# Fitting an antibody to a CarD-like/TRCF domain protein

How can an antibody grip a surface whose charged and polar groups are already well served by water? This site on a CarD-like/TRCF domain protein mixes acidic, basic and nonpolar residues across helices and a loop, and covering a polar group costs energy unless it finds a new partner.

Target sequence: MAQGDLTVRVPAENAEYVGVRDVVGQEGLDKVFQVLRAPHTEEPTNWSRRYKANLEKLASGDVNKVAEVVRDLWRRDQERGLSAGEKRMLAKARQILVGELALAESTDDAKAETILDEVLAAAS

Starting antibody Fv: VH: QVQLVQSGAEVKKPGASVKVSCKAFGYTFTHSPIHWVRQAPGQGLEWVGWISPYSGTTRYAQKFQGRVTMTRDTSISTAYMELSRLRSDDTAVYYCARMIMLISLRSSSWGQGTMVTVSS VL: DIQMTQSPSSVSASVGDRVTIACQASQYINNHLNWYQQRPGKAPQLLIYAANKLKSGVPSRFSGSGSGTDFTLTINSLQPEDFATYYCQQDKGSVETFGGGTKLEIK

The two are predicted to dock like this:
Amino acid sequence: MAQGDLTVRVPAENAEYVGVRDVVGQEGLDKVFQVLRAPHTEEPTNWSRRYKANLEKLASGDVNKVAEVVRDLWRRDQERGLSAGEKRMLAKARQILVGELALAESTDDAKAETILDEVLAAAS
Amino acid sequence: QVQLVQSGAEVKKPGASVKVSCKAFGYTFTHSPIHWVRQAPGQGLEWVGWISPYSGTTRYAQKFQGRVTMTRDTSISTAYMELSRLRSDDTAVYYCARMIMLISLRSSSWGQGTMVTVSS
Amino acid sequence: DIQMTQSPSSVSASVGDRVTIACQASQYINNHLNWYQQRPGKAPQLLIYAANKLKSGVPSRFSGSGSGTDFTLTINSLQPEDFATYYCQQDKGSVETFGGGTKLEIK
């Protein structure tokens, strides 16, 4: 339902004011970083299967699945490059993950993006 | 070893612009932001801004909004800071720096500094 | 922008002394506070991050404390090589700021 979807997307400014993420946000943040750092096994070589698998992860509503998409596409881009569709998917996945990181770190999207990029680079 | 190498000293007149370069060695340039910090003679450190070489995103201290532009050229691993409408109180050493913000590790690497002198 | 106020602006002390340097943020910054050391004619070097965590290779005579808005750098058993200027720096948001610095002179 669209109303339920709107509820799930609580604005970051509300979370900042409420401070709800203190304990749970830190534990969830640690897990996200564990996912971003994790050694990756080979992805499907078939572009269509790989793309569909990533779409399903982004649709899951699970921040850890979003982190997997960001990690896997970012690493692929460093090594092999991405298709135009995959570049757009990475950009969208990054935007989602950056929003969650900014909330968890009580900071803004620009700072959160730099944190994300450094974590990805360190894991490579 | 991480190394940041800056362009040489500049002497400018009031009203001119200066563009300082910062070339990165020993790491993948797009993986962390480049900060710019200045220090007037005998004075403290003053943060100017940063640029993400990956996305090109920039942030500037309010004092420099409208006068500073930070750019990069990823093909030569080089960041730039341009400061316009110079005045005598812009005389300073300008540093570029890599400030790693990893949760488990923090470190910094600084360029040698570029002296910019603004005088009539 | 968040203002960072350091005190004192300078201090003179003897080898072996304990020195404390204070830093106050104009807004709540949690633990997003770093300390830098700058020796004369050199670029700054990171000493402490996240208010109280020592950078690798920094001697244990350096310690940091505080959270929120009030922070302290402490140097125990001051050594001749500690002659330098010390800066706090906040990195809570994407716009960062340094304190005005504290010059430490060793008698």

All structures and binding outcomes here come from computation, not measurement. The prefixes H: and L: mark the antibody's heavy and light chains, each numbered sequentially, and unprefixed residues belong to the target. Each candidate is made from, and compared with, the best design so far, called the incumbent.

## 1. What does L:lysine 92 to arginine do?

In CDR-L3, L:Lys92 hydrogen-bonds to the backbone of Ser106 and, through its own backbone, to Thr107. The substitution is computed to be neutral and is not kept. Arginine preserves the charge and the Thr107 bond but loses Ser106, suggesting that this contact is dispensable.

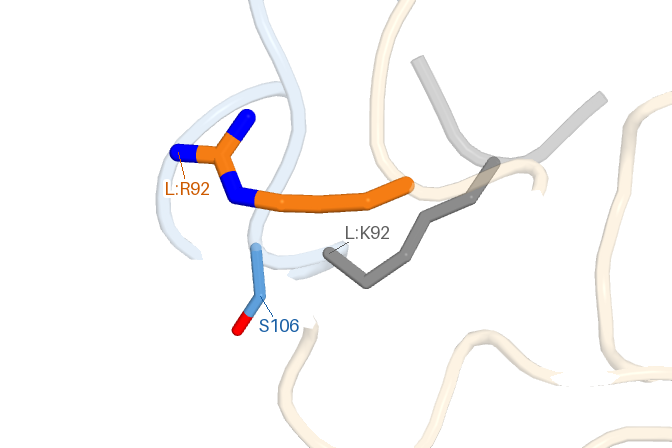
L:lysine 92 to arginine beside Ser106, with the old side chain gray, the new one orange and the target blue. In every panel, a dashed line is a polar contact in that particular model; the text goes by what most predictions agree on, which may be fewer bonds.

## 2. How does H:isoleucine 103 to leucine fare with L:serine 94 to asparagine?

H:Ile103 in CDR-H3 grazes Glu105, while L:Ser94 in CDR-L3 hydrogen-bonds to Asp108 through both backbone and side chain. This candidate is expected to reduce affinity sharply, so the incumbent stays. No reliable bound arrangement emerges, and either substitution could be responsible.

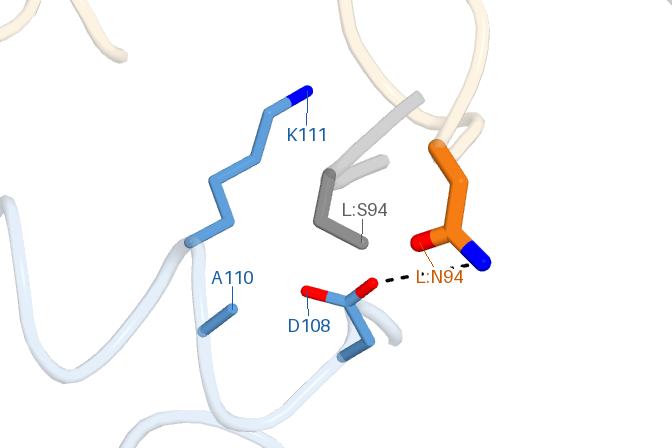
L:serine 94 to asparagine near Asp108, Ala110 and Lys111.

## 3. What if L:aspartate 91 to tyrosine accompanies L:serine 94 to asparagine?

The backbone of L:Asp91 in CDR-L3 bonds to Lys111, and L:Ser94 holds Asp108. The pair is computed to be strongly unfavorable and is dropped. Its placement on the target is uncertain. Suspicion falls on the recurring asparagine, although tyrosine may also contribute.

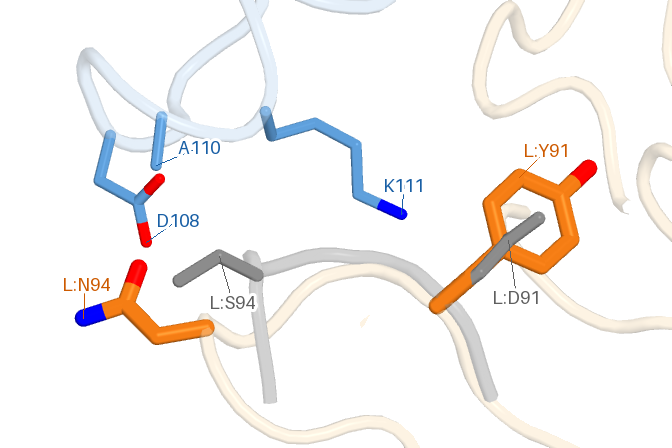
L:aspartate 91 to tyrosine and L:serine 94 to asparagine, overlaid on the incumbent's pose near Asp108, Ala110 and Lys111.

## 4. What follows from H:serine 104 to glutamate?

H:Ser104 in CDR-H3 has no lasting contact with the target. The substitution is expected to enhance affinity, and this candidate becomes the incumbent. Glutamate forms a salt bridge with Arg37, probably because it supplies both the reach and the charge that serine lacks.

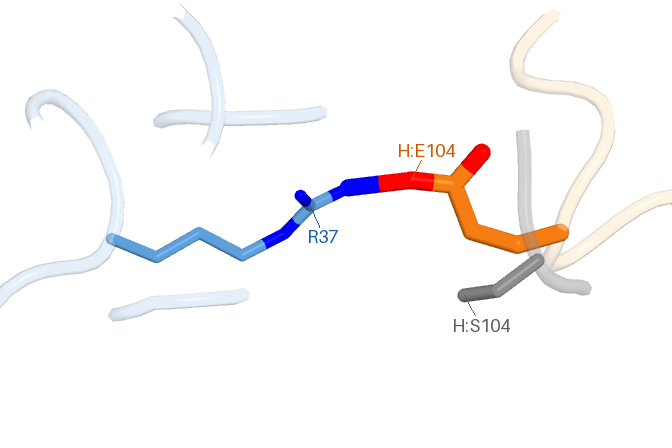
H:serine 104 to glutamate beside Arg37.

## 5. What about H:arginine 59 to tryptophan with L:histidine 32 to serine?

H:Arg59 in CDR-H2 rests against Ala110, and L:His32 in CDR-L1 bonds to the Glu105 backbone. Computed to be unfavorable, the candidate is set aside. Tryptophan still meets Ala110, but serine makes no consistent contact. The lost hydrogen bond or the removal of positive charge near an acidic surface could explain the decline.

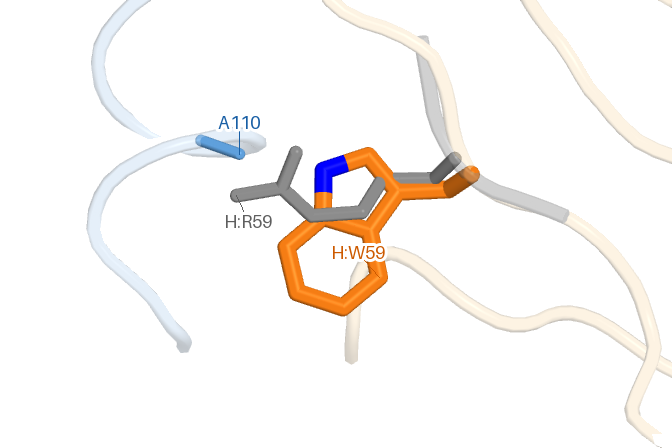
H:arginine 59 to tryptophan beside Ala110.

## 6. How does L:aspartate 91 to tryptophan compare?

In the incumbent, L:Asp91 engages Lys111 through a salt bridge as well as its backbone. Tryptophan is expected to reduce affinity greatly and is not adopted. The backbone bond survives, but the salt bridge goes, as do backbone bonds from L:Lys92 to Thr107 and L:Ser94 to Asp108. The bulky ring may displace CDR-L3, at a cost that extra packing by H:His31 and H:Trp50 does not repay.

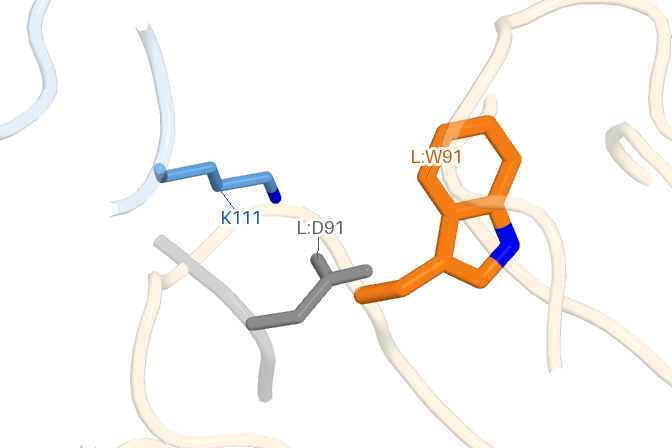
L:aspartate 91 to tryptophan beside Lys111.

## 7. What comes of H:tryptophan 50 to methionine plus H:leucine 102 to lysine?

H:Trp50 in CDR-H2 lies against Ala110. H:Leu102 in CDR-H3 nestles against Glu118 and Val119, with a backbone bond to Glu118. The combination is computed to be highly unfavorable, leaving the incumbent in place. No dependable complex is predicted. Burying lysine's charge or removing the aromatic ring might be the cause.

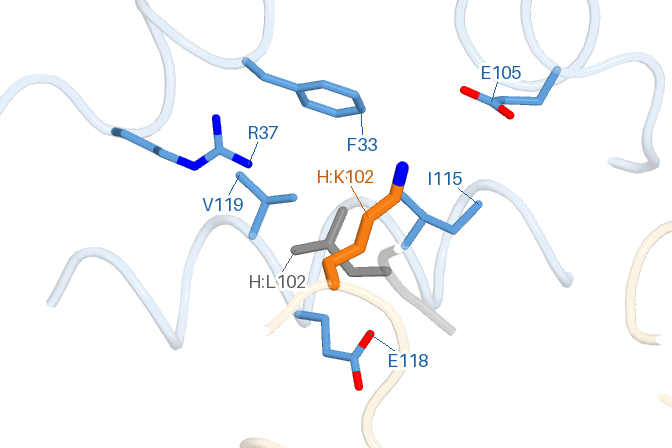
H:leucine 102 to lysine among Phe33, Arg37, Glu105, Ile115, Glu118 and Val119.

## 8. Where do H:leucine 105 to threonine and L:aspartate 91 to asparagine lead?

H:Leu105 in CDR-H3 brushes Ala122, while L:Asp91 has its salt bridge and backbone bond to Lys111. These substitutions are expected to reduce affinity, and neither is kept. Threonine has no stable partner, and asparagine only skims Lys111. Despite new packing elsewhere, H:Met101 and H:Leu102 lose their backbone bonds to Glu118, so both CDR3 loops may sit less securely.

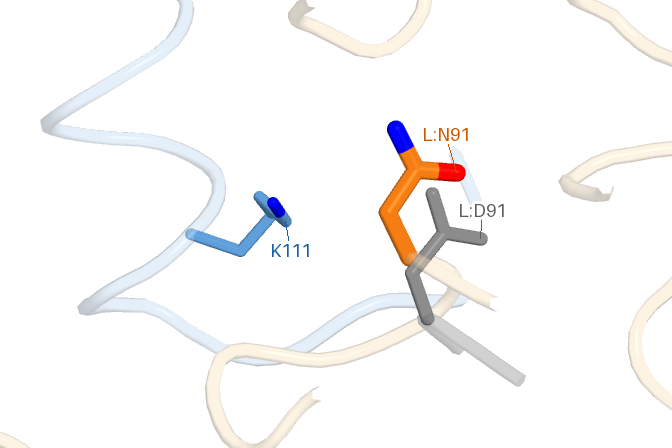
L:aspartate 91 to asparagine beside Lys111.

## 9. What happens with H:proline 33 to valine and L:glycine 93 to threonine?

H:Pro33 in CDR-H1 contacts Thr114, and L:Gly93 in CDR-L3 lightly touches Thr107, Asp108 and Lys111. The candidate is computed to be favorable, and both substitutions carry forward. The new residues keep the same partners, while packing lapses between H:Tyr54 and Asp117 and between H:Met101 and Thr114. These contacts do not explain the gain.

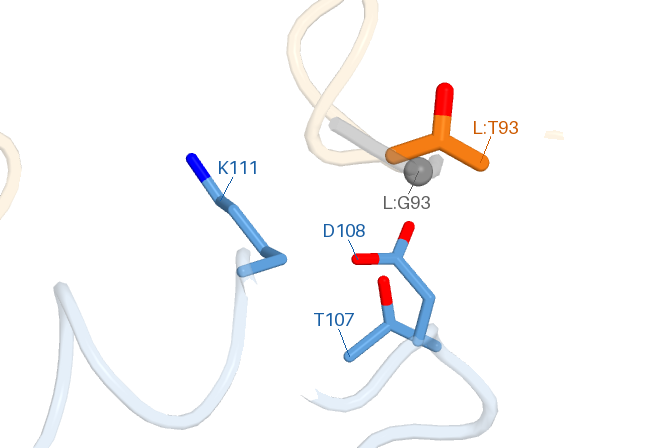
L:glycine 93 to threonine near Thr107, Asp108 and Lys111.

## 10. How do H:histidine 31 to phenylalanine and H:leucine 105 to phenylalanine fare?

H:His31 in CDR-H1 sits against Trp74 and Ala121 and hydrogen-bonds to Gln78, while H:Leu105 now leans on Ala122. Affinity is expected to stay about the same, so the incumbent remains. H:Phe31 retains the packing without the bond, H:Phe105 disengages, and H:Leu102 loses its backbone bond to Glu118. Why these losses cost so little is unclear.

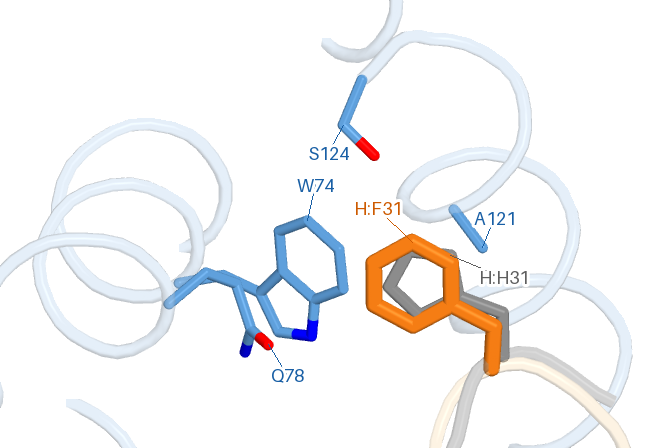
H:histidine 31 to phenylalanine among Trp74, Gln78, Ala121 and Ser124.

## 11. What about H:isoleucine 100 to asparagine with L:serine 94 to lysine?

H:Ile100 in CDR-H3 just reaches Glu118. L:Ser94 bonds to Asp108 and fits against Ala110 and Lys111. The pair is expected to reduce affinity severely and is discarded. No convincing docked structure results. Lysine may be too long for serine's niche, though its effect is not isolated.

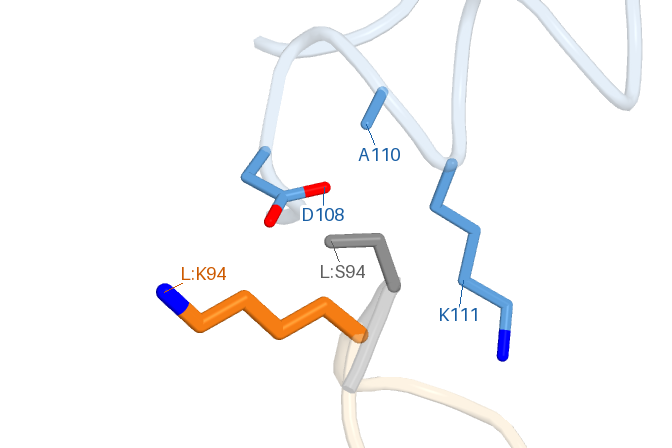
L:serine 94 to lysine near Asp108, Ala110 and Lys111.

## 12. What does L:serine 94 to asparagine do alone?

L:Ser94 again starts out bonded to Asp108, beside Ala110 and Lys111. This single substitution is computed to be strongly unfavorable, and serine stays. The antibody has no trustworthy placement, suggesting that an amide cannot stand in for the compact hydroxyl. Asparagine alone could therefore account for candidates 2 and 3.

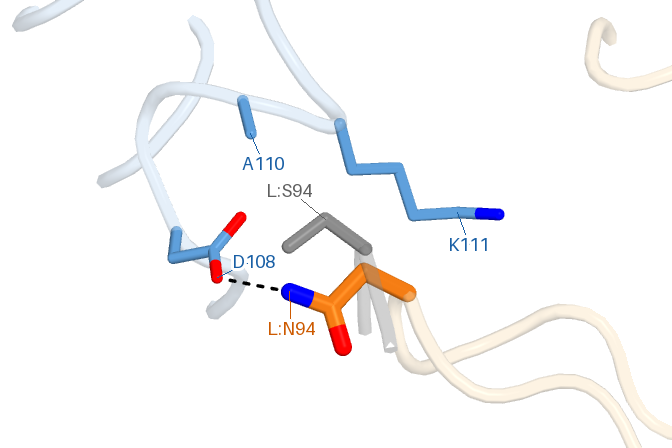
L:serine 94 to asparagine with Asp108, Ala110 and Lys111.

## 13. What if H:tyrosine 54 to arginine joins L:serine 94 to aspartate?

H:Tyr54 in CDR-H2 presses against Trp74 and Arg94, while L:Ser94 engages Asp108, Ala110 and Lys111. Expected to reduce affinity steeply, this candidate is dropped. Its binding geometry is unresolved. Aspartate may crowd the niche and repel Asp108, and the new arginine could repel the target's Arg94.

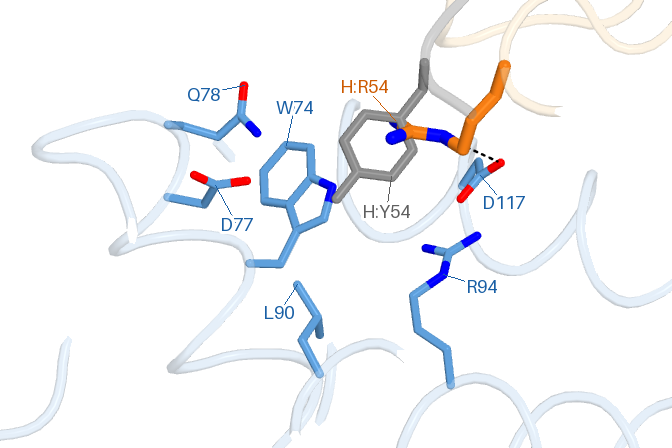
H:tyrosine 54 to arginine among Trp74, Asp77, Gln78, Leu90, Arg94 and Asp117.

## 14. How does H:threonine 57 to arginine combine with L:lysine 92 to tyrosine?

H:Thr57 in CDR-H2 hydrogen-bonds to Glu113. L:Lys92 bonds to Thr107 and the backbones of Glu105 and Ser106. The result is computed to be unfavorable, and the incumbent holds. Arginine lies along Ala110 and forms a salt bridge with Glu113, while tyrosine trades lysine's contacts for a backbone bond to Lys111. Releasing the target's loop plausibly outweighs the added salt bridge.

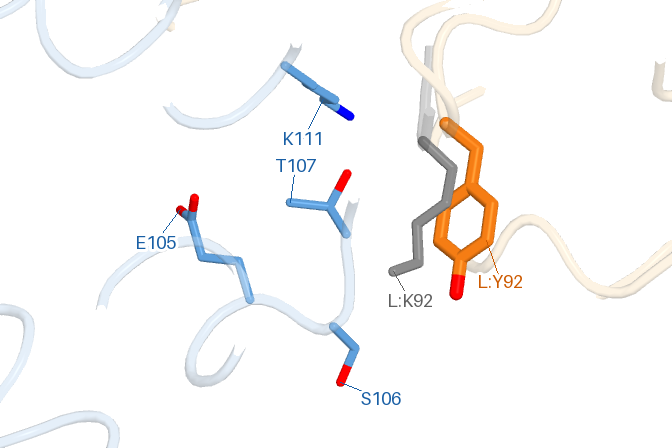
L:lysine 92 to tyrosine near Glu105, Ser106, Thr107 and Lys111.

## 15. What comes of H:serine 52 to arginine with L:glutamate 96 to leucine?

H:Ser52 in CDR-H2 has only glancing contact with Asp117, as L:Glu96 in CDR-L3 does with Lys111. This candidate is expected to enhance affinity and becomes the incumbent. Arginine forms salt bridges with Glu113 and Asp117 and hydrogen-bonds to Thr114 and the Ala110 backbone, whereas leucine finds no regular partner. Nearby, H:Tyr54 exchanges Trp74 for a bond to Asp77, and H:Arg59 leaves Ala110 for a salt bridge with Asp108. The new polar network is a plausible reason, but the gain belongs to the pair.

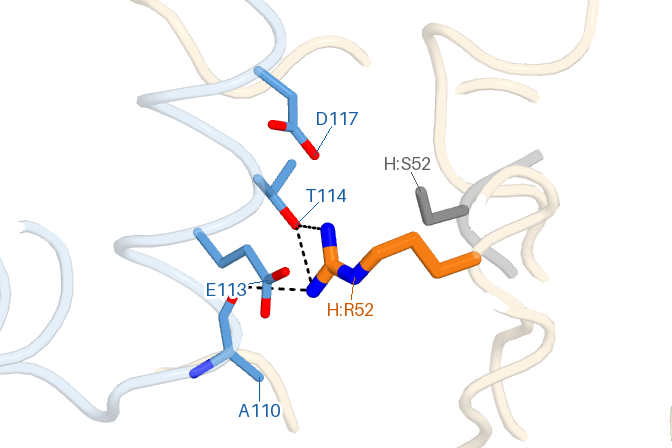
H:serine 52 to arginine among Ala110, Glu113, Thr114 and Asp117.

## What this target asks of a binder

Candidate 15 is the best overall, computed to be far more favorable than the start. It carries H:Val33, H:Arg52, H:Glu104, L:Thr93 and L:Leu96.

Final sequence: VH: QVQLVQSGAEVKKPGASVKVSCKAFGYTFTHSVIHWVRQAPGQGLEWVGWIRPYSGTTRYAQKFQGRVTMTRDTSISTAYMELSRLRSDDTAVYYCARMIMLIELRSSSWGQGTMVTVSS VL: DIQMTQSPSSVSASVGDRVTIACQASQYINNHLNWYQQRPGKAPQLLIYAANKLKSGVPSRFSGSGSGTDFTLTINSLQPEDFATYYCQQDKTSVLTFGGGTKLEIK

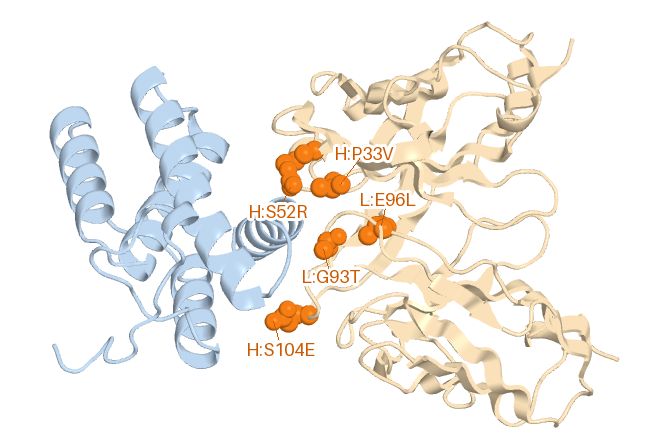
The final complex, with the target pale blue, the binder pale orange and side chains that differ from the start as orange spheres.

The predictions favor complementary charges: glutamate at H:104 facing Arg37 and, with less direct evidence, arginines at H:52 and H:59 facing Glu113, Asp117 and Asp108. They also favor retaining the nonpolar packing of H:Val33, H:Trp50 and H:Ile100 through H:Leu102 along the helical stretch from Ala110 to Val119. At H:31, either histidine or phenylalanine appears to suit Trp74 and Ala121.

In CDR-L3, the predictions favor aspartate at L:91 beside Lys111, a long basic side chain at L:92, and above all serine at L:94 against Asp108. They argue against bulky rings at L:91 and against larger or charged residues at L:94. More tentatively, because these substitutions come in pairs, they disfavor tyrosine at L:92 and lysine at H:102.